Side-chain swaps in a minibinder against a Lon N-terminal domain-containing protein

The target is a Lon N-terminal domain-containing protein from Actinomycetota.

Target sequence: MLPLGTVLFPSGVLPLQLFEDRYRRMIVDVLAADRELGIVLILRGSEVGGGDLRYDVGTRSRVLEAREAPDGRWSVVVVGLQRVRVDRWMPDDPYPVADVRPMPDLPGPGIDSASYRSLESRLRRLLAGLTELGDPVEAATFDLADDPALGTLQMGALGPFTSYDRQRLLEADLVVERCGILDGLLDGAQGVVDMRLGLDWDAGGPAAGSSR

Starting binder sequence: GDERRLLFFEIDPDDDDGLVIHLGYFEGLDSNLREVKEMIRDDPDQKDEAKEIIAEHLDFLDDLEDRRDGDEIKRSISRMKFFLRVLARALERS

This is the structural model for those sequences.
């Protein structure tokens, strides 16, 4: 299996390889119905699906393309439509099923244009630094949505963040809260890039070559 | 009110049953590429299978991109194609 093990954000695209019998059954049912399925991160992993702890915030997605291979595997591409909160998991039969509700951003303080552009600039600088280090990242030619609610989720997808960090971004109820999480993630990642580039003077003081 | 029933696919970030790739942390990306190289070294038949799967998804994404005009989805498709090409190049070097 070639899983791309990542949190799916609204507007994000996720290729899936459906290998397990339960998921091969699921895709047939999805295609026969409305071509929609949820994507959720496992909170505590196991060798077998079902019975695992799951996060209770995920993403409703739509199947854009699906093909069954001669060996019975399915190659599928989905797009994220909106976040959902799980009210209740049903017993697996044989795949996960849940009652969910839409999870729009809660009303609250937004982010002004200058602060939003600042987050964007920091992400572009981070990705440029990774490119300078030879890391395999796309050049900073991406465009973000004008709406900060979507754009901050897109930053979560674009940044070099773990699935856990991305799940934190997905779970944020307020845009301002998501921006606070992004602020910390960008600072942390930039610090590592700066250290690898030799730009972190705080750690490398000439005082007898103290540790970095 | 607005409840609905939805079927779910689970993402397991710790899945050791195949190629587990995290697109996030640059530490995680580098670690995933290293894990891919080690897995191919241990079982070279998986290299050919992984390349076939990547090529199939690139074909899907090309078709989808051709059917889309200037929207957020098209940008997401382009970024995923880039990532898959990076992964394919890493597999060739294994």
């Amino acid at each position: 299996m070639l899983p791309l093990g990542t949190v799916l954000f609204p507007s994000g695209v996720l290729p899936l390889q459906l290998f397990e019998d339960r998921y091969r059954r699921m895709i047939v049912d999805v295609l026969a119905a409305d071509r929609e399925l949820g994507i959720v991160l496992i909170l505590r992993g196991s060798e077998v699906g079902g019975g695992d702890l799951r996060y209770d915030v995920g993403t409703r997605s739509r199947v854009l393309e699906a093909r069954e291979a001669p060996d019975g595997r399915w190659s599928v591409v989905v797009v994220g439509l909106q976040r959902v909160r799980v009210d209740r998991w049903m017993p697996d039969d044989p795949y996960p099923v849940a009652d969910v509700r839409p999870m729009p951003d809660l009303p609250g303080p937004g982010i002004d244009s200058a602060s939003y552009r600042s987050l964007e600039s920091r992400l572009r600088r981070l990705l440029a630094g990774l490119t300078e280090l030879g890391d395999p990242v796309e050049a900073a030619t991406f465009d973000l949505a004008d709406d900060p609610a979507l754009g901050t989720l897109q930053m979560g997808a674009l940044g070099p963040f773990t699935s856990y960090d991305r799940q934190r971004l997905l779970e944020a109820d307020l845009v301002v809260e998501r921006c606070g999480i992004l602020d910390g993630l960008l600072d942390g990642a930039q610090g590592v890039v700066d250290m690898r580039l030799g730009l972190d003077w705080d750690a490398g003081g000439p005082a007898a070559g103290s540790s970095r | 009110g607005d409840e609905r029933r939805l079927l779910f696919f689970e993402i397991d970030p710790d899945d050791d049953d195949g190629l587990v790739i995290h697109l996030g942390y640059f530490e995680g990306l580098d670690s995933n590429l290293r894990e891919v190289k080690e897995m191919i070294r241990d079982d070279p038949d998986q290299k050919d299978e992984a390349k076939e799967i990547i090529a199939e998804h690139l074909d899907f994404l090309d078709d989808l991109e051709d059917r889309r005009d200037g929207d957020e989805i098209k940008r997401s498709i382009s970024r995923m194609k880039f990532f898959l090409r990076v992964l394919a190049r890493a597999l060739e070097r294994s």

All structures here are computer models of the target–binder complex, and all binding outcomes are predictions, not measurements.

1. The V86W mutant is predicted to bind more tightly and becomes the best design so far. In the binder's third helix, Trp86 rests against target Pro136, as valine did, and binder Phe83 now joins it. The broad indole ring probably covers the proline better.

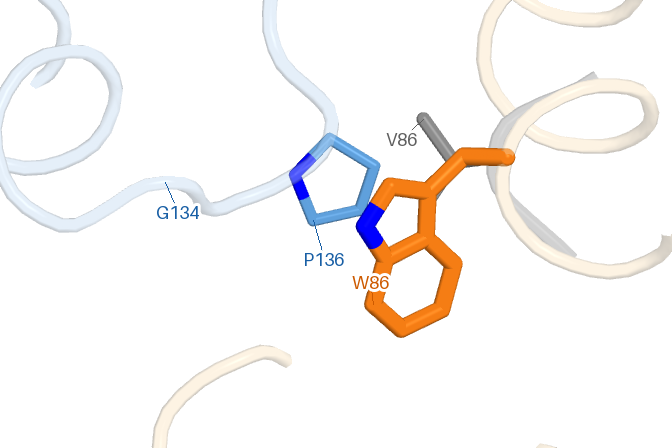
V86W near target Gly134 and Pro136, with the old side chain gray, the new one orange and target residues blue. Throughout, dashed lines are the polar contacts of just the one model drawn; only those that persist from model to model count as bonds in the text.

2. E10Y ranks far worse and is dropped. Glu10, on the binder's strand, forms salt bridges with target Arg22 and Arg54 and hydrogen-bonds to target Tyr23. Neutral tyrosine cannot keep the charge pairs, which may matter in this design, but the mutant has no reliable pose to confirm it.

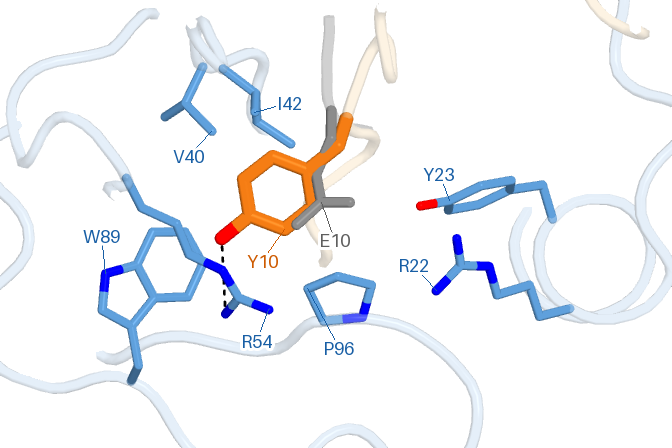
E10Y with target Arg22, Tyr23, Ile42 and Arg54.

3. R5L is expected to reduce affinity sharply and is discarded. The binder's strand residue Arg5 lies against target Met90 and Val97 and pairs with target Asp99. Leucine offers hydrophobic surface but no charge, so the salt bridge may be important, though the mutant's placement is uncertain.

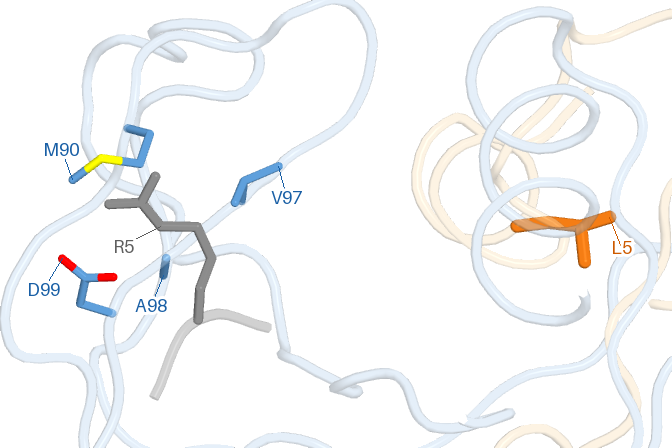
R5L overlaid on the earlier design's pose, with target Met90, Val97 and Asp99.

4. Together, R5I and I77V are predicted to impair binding severely, and neither is kept. Binder Arg5 again loses the charge that pairs with target Asp99, while third-helix Ile77, which touches target Val13, is shortened. No dependable pose emerges. The result resembles R5L, but either swap could contribute.

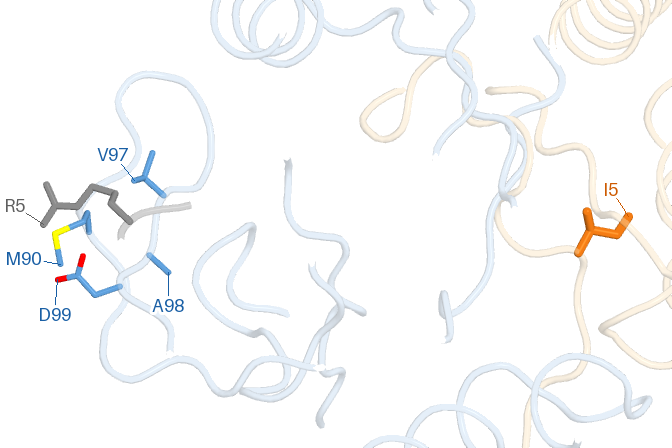
R5I overlaid on the earlier design's pose, with target Met90, Val97 and Asp99.

5. The mutant carrying D12Y and H22R ranks far worse and is set aside. Both sites are in binder loops. Tyr12 still touches target Ile42 but lacks the aspartate's salt bridge to target Arg44. His22 only grazed target Gly5 and Ser163, and Arg22 finds no stable partner. Binder Glu3 also loses its salt bridge to target Arg88, so weaker charge pairing is a plausible cause.

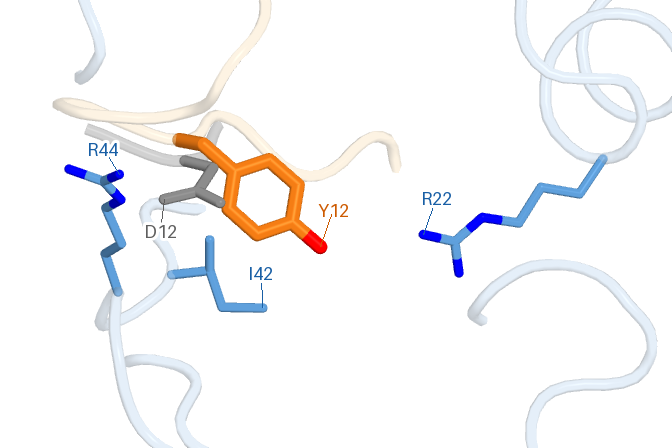
D12Y with target Arg22, Ile42 and Arg44.

6. F8N is predicted to bind far more weakly and is not kept. Phe8, on the binder's strand, sits in a hydrophobic patch that includes target Ile39, Val40, Trp89, Pro96 and Val100. Small, polar asparagine probably fills it poorly, although the mutant cannot be placed with confidence.

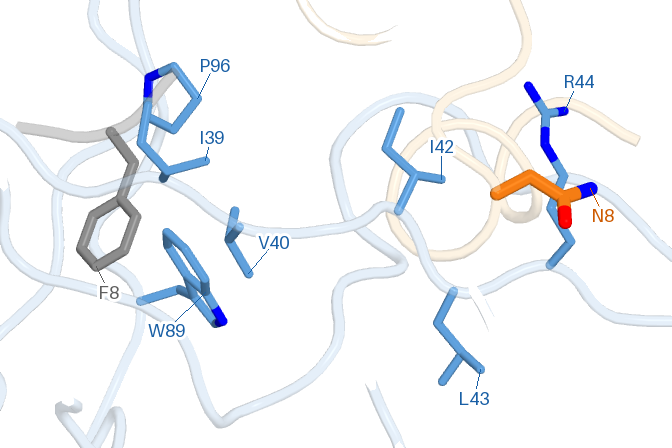
F8N overlaid on the earlier design's pose, with target Ile39, Val40, Trp89 and Pro96.

7. E27W is expected to reduce affinity, so the best design so far stands. The binder's loop residue Glu27 only brushes target Val192, whereas Trp27 lies against target Leu4. Nearby, binder Leu23 loses its backbone hydrogen bond to target Arg166, and binder Tyr25 leaves target Phe161. The bulky ring may gain its contact by displacing its neighbors.

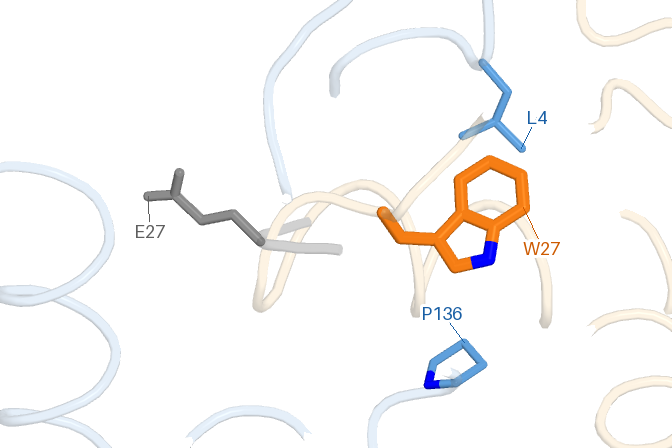
E27W with target Leu4 and Pro136, the old binder overlaid on the new pose.

8. F26P with H57F is predicted to improve binding, and this mutant becomes the best design so far. In the binder's second helix, Phe57 gives up histidine's hydrogen bond to target Gln17 but packs against it, keeps Pro15 and Ser75, and reaches Leu4 and Val77. In the binder loop, Pro26 abandons phenylalanine's contacts with target Pro136 and Pro160 and just skims Thr162. Wider nonpolar packing or a stiffer loop could each explain the gain.

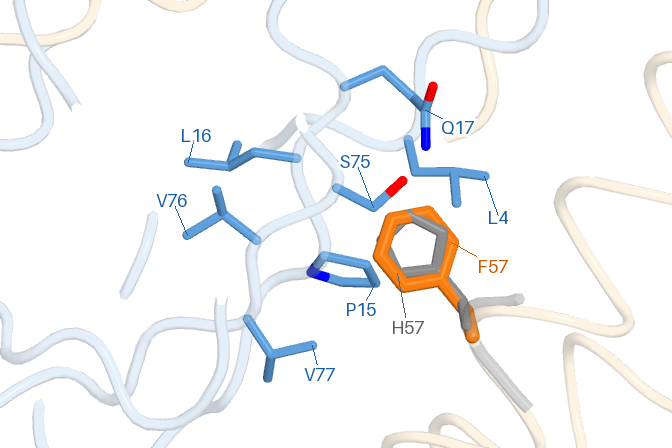
H57F with target Leu4, Pro15, Gln17, Ser75 and Val77.

9. Combining F8A and D12S ranks far worse, and both are dropped. Binder Ala8 retains the backbone hydrogen bond to target Pro96 and still touches Trp89, but no longer reaches Ile39, Val40 or Val100. Binder Ser12 loses the salt bridge to target Arg44. An underfilled patch would agree with F8N, though the swaps are not separated here.

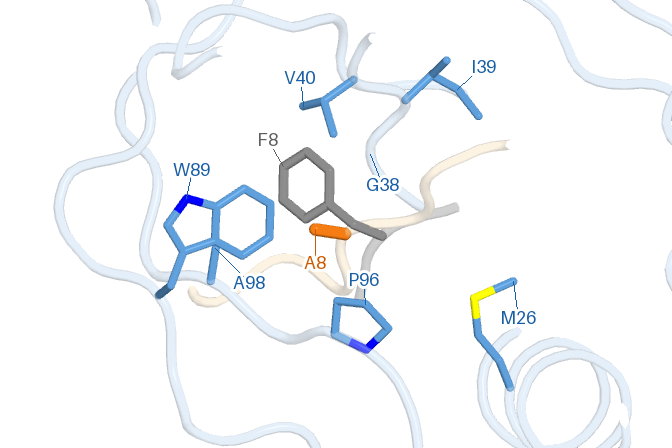
F8A with target Ile39, Val40, Trp89 and Pro96.

10. E10Y, now in the binder carrying Pro26 and Phe57, ranks about the same and is not adopted. Tyr10 loses the salt bridges to target Arg22 and Arg54, but keeps the backbone hydrogen bond to Tyr23 and packs against Val40, Arg54 and Trp89. Packing may offset the lost charge here. The contrast with mutant 2 suggests that the swap's cost depends on the rest of the binder.

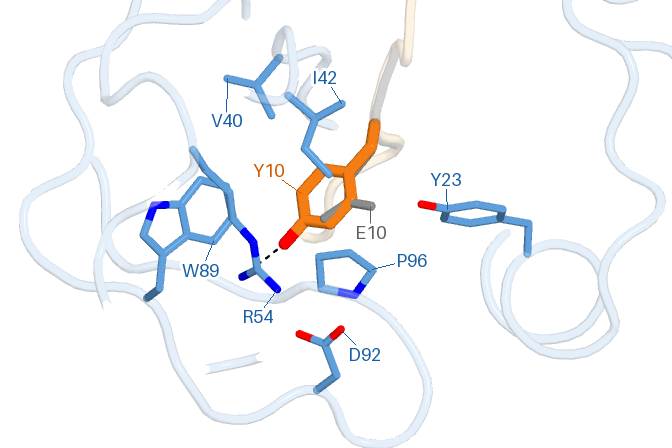
E10Y with target Tyr23, Val40, Arg54 and Trp89.

11. A large loss of affinity is expected from L29E with R75L, and neither goes forward. The binder's loop residue Leu29 touches target Pro160 and Val192, while third-helix Arg75 pairs with target Glu138 and hydrogen-bonds to the Thr141 backbone. The swaps put charge at a nonpolar contact and remove it from a polar one. Either could hurt, and no trustworthy pose distinguishes them.

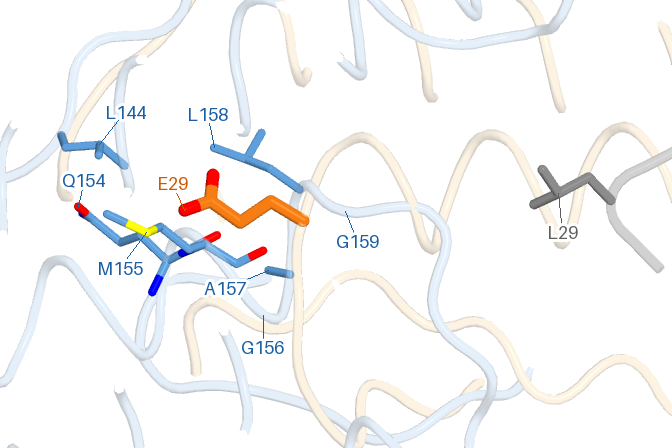
L29E overlaid on the earlier design's pose, with target Gln154, Met155 and Leu158.

12. The I11M and F57L mutant is predicted to bind much more weakly and is discarded. On the binder's strand, Met11 keeps isoleucine's contacts, including target Ile39 and Leu41, and adds Leu14. Binder Leu57 retains only target Gln17 from the ring's broad footprint. That loss is the likelier cause, but the binder loop also loses backbone bonds to target Pro3 and Gly5, and neither swap is tested alone.

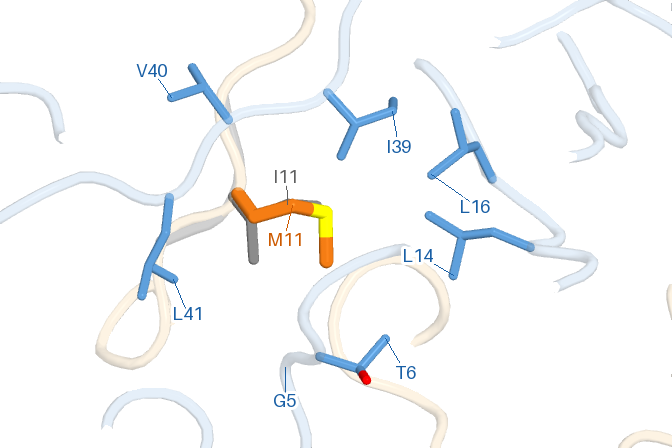
I11M with target Leu14, Ile39, Val40 and Leu41.

13. Y25H leaves predicted binding essentially unchanged, and tyrosine stays. This binder loop position trades target Asp135 and Pro160 for Thr162. Binder Leu29 picks up target Asp135 and Pro136, while the loop's backbone bonds to target Met1 and Pro3 disappear. The gains and losses may cancel.

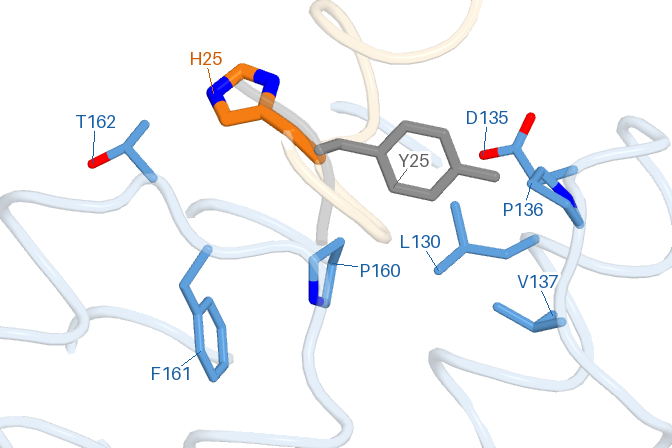
Y25H with target Asp135, Pro160 and Thr162.

14. F9G with E56Q ranks far worse and is not carried forward. On the binder's strand, Gly9 keeps the backbone bonds to target Gly38 and Val40 but vacates the hydrophobic site formed by Leu16, Leu18, Tyr23, Met26 and Ile39. In the second helix, Gln56 still hydrogen-bonds to target Ser75, and binder Glu49 takes over the salt bridge to target Arg73. The missing ring probably matters more, though the swaps come together.

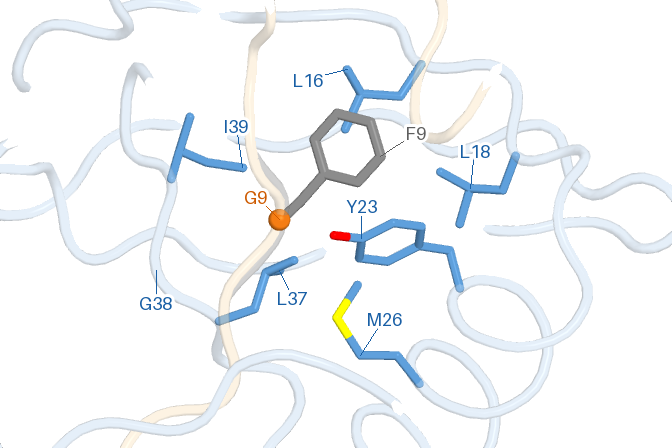
F9G with target Leu16, Leu18, Tyr23, Met26 and Ile39.

15. S78L makes no appreciable difference to predicted affinity and is left out. Ser78, in the binder's third helix, hardly reaches target Glu138, and leucine makes no lasting contact. A hydrophobic side chain seems to have nothing to grip here.

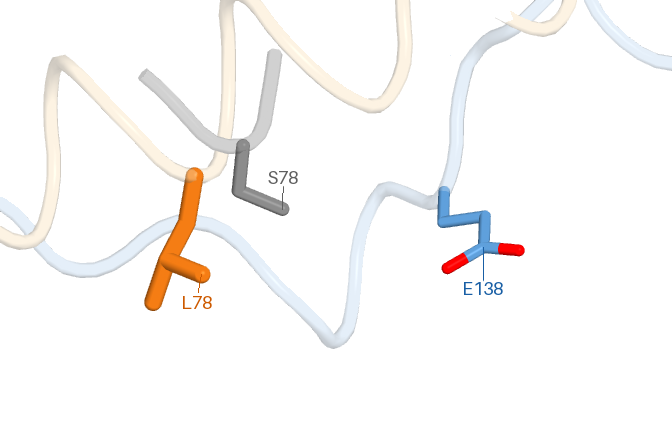
S78L with target Glu138.

16. L7F with E56I is expected to enhance affinity, and both are kept. On the binder's strand, Phe7 preserves leucine's contacts with target Met26, Val30 and Tyr95 and its backbone bond to Gly38, and also reaches Asp29. Binder Ile56 gives up glutamate's bonds to target Arg73 and Ser75, with binder Glu49 again pairing with Arg73. Fuller packing by the ring is a plausible explanation, but neither swap can be credited alone.

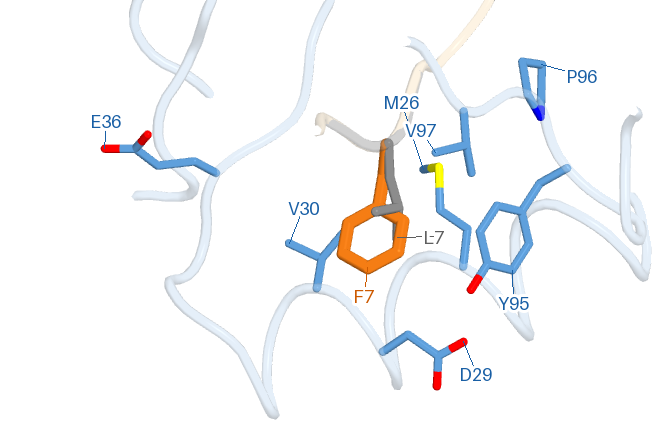
L7F with target Met26, Asp29, Val30 and Tyr95.

Mutant 16 is the best design overall, carrying L7F, F26P, E56I, H57F and V86W. It ranks far better than the starting binder, and its interface is modeled with confidence.

Final binder sequence: GDERRLFFFEIDPDDDDGLVIHLGYPEGLDSNLREVKEMIRDDPDQKDEAKEIIAIFLDFLDDLEDRRDGDEIKRSISRMKFFLRWLARALERS

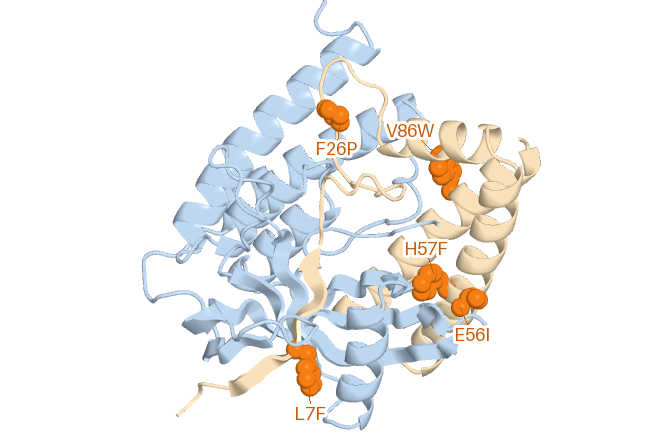
The final complex, with the target pale blue, the binder pale orange and side chains that differ from the start as orange spheres.

The predictions favor a binder strand that pairs through its backbone with target Gly38, Val40 and Ile42 on one side and Pro96, Ala98 and Val100 on the other. Large hydrophobic side chains suit its center: binder Phe7 against target Met26, Val30 and Tyr95, Phe8 against Val40 and Trp89, and Phe9 against Leu16, Leu18 and Tyr23. On the helices, the favored designs place Phe57 over target Pro15 and Val77, and Trp86 on target Pro136.

Around this core, the models favor keeping binder Arg5 opposite target Asp99 and, less certainly, binder Asp12 opposite target Arg44. Glutamate is the safer choice at binder position 10, facing target Arg22 and Arg54, since tyrosine is tolerated in only one background. The predictions argue against small side chains at binder positions 8 and 9 and leucine at 57, although most of that evidence comes from paired swaps. They also disfavor tryptophan at 27 and show no benefit from leucine at 78, where it finds no target surface to pack against.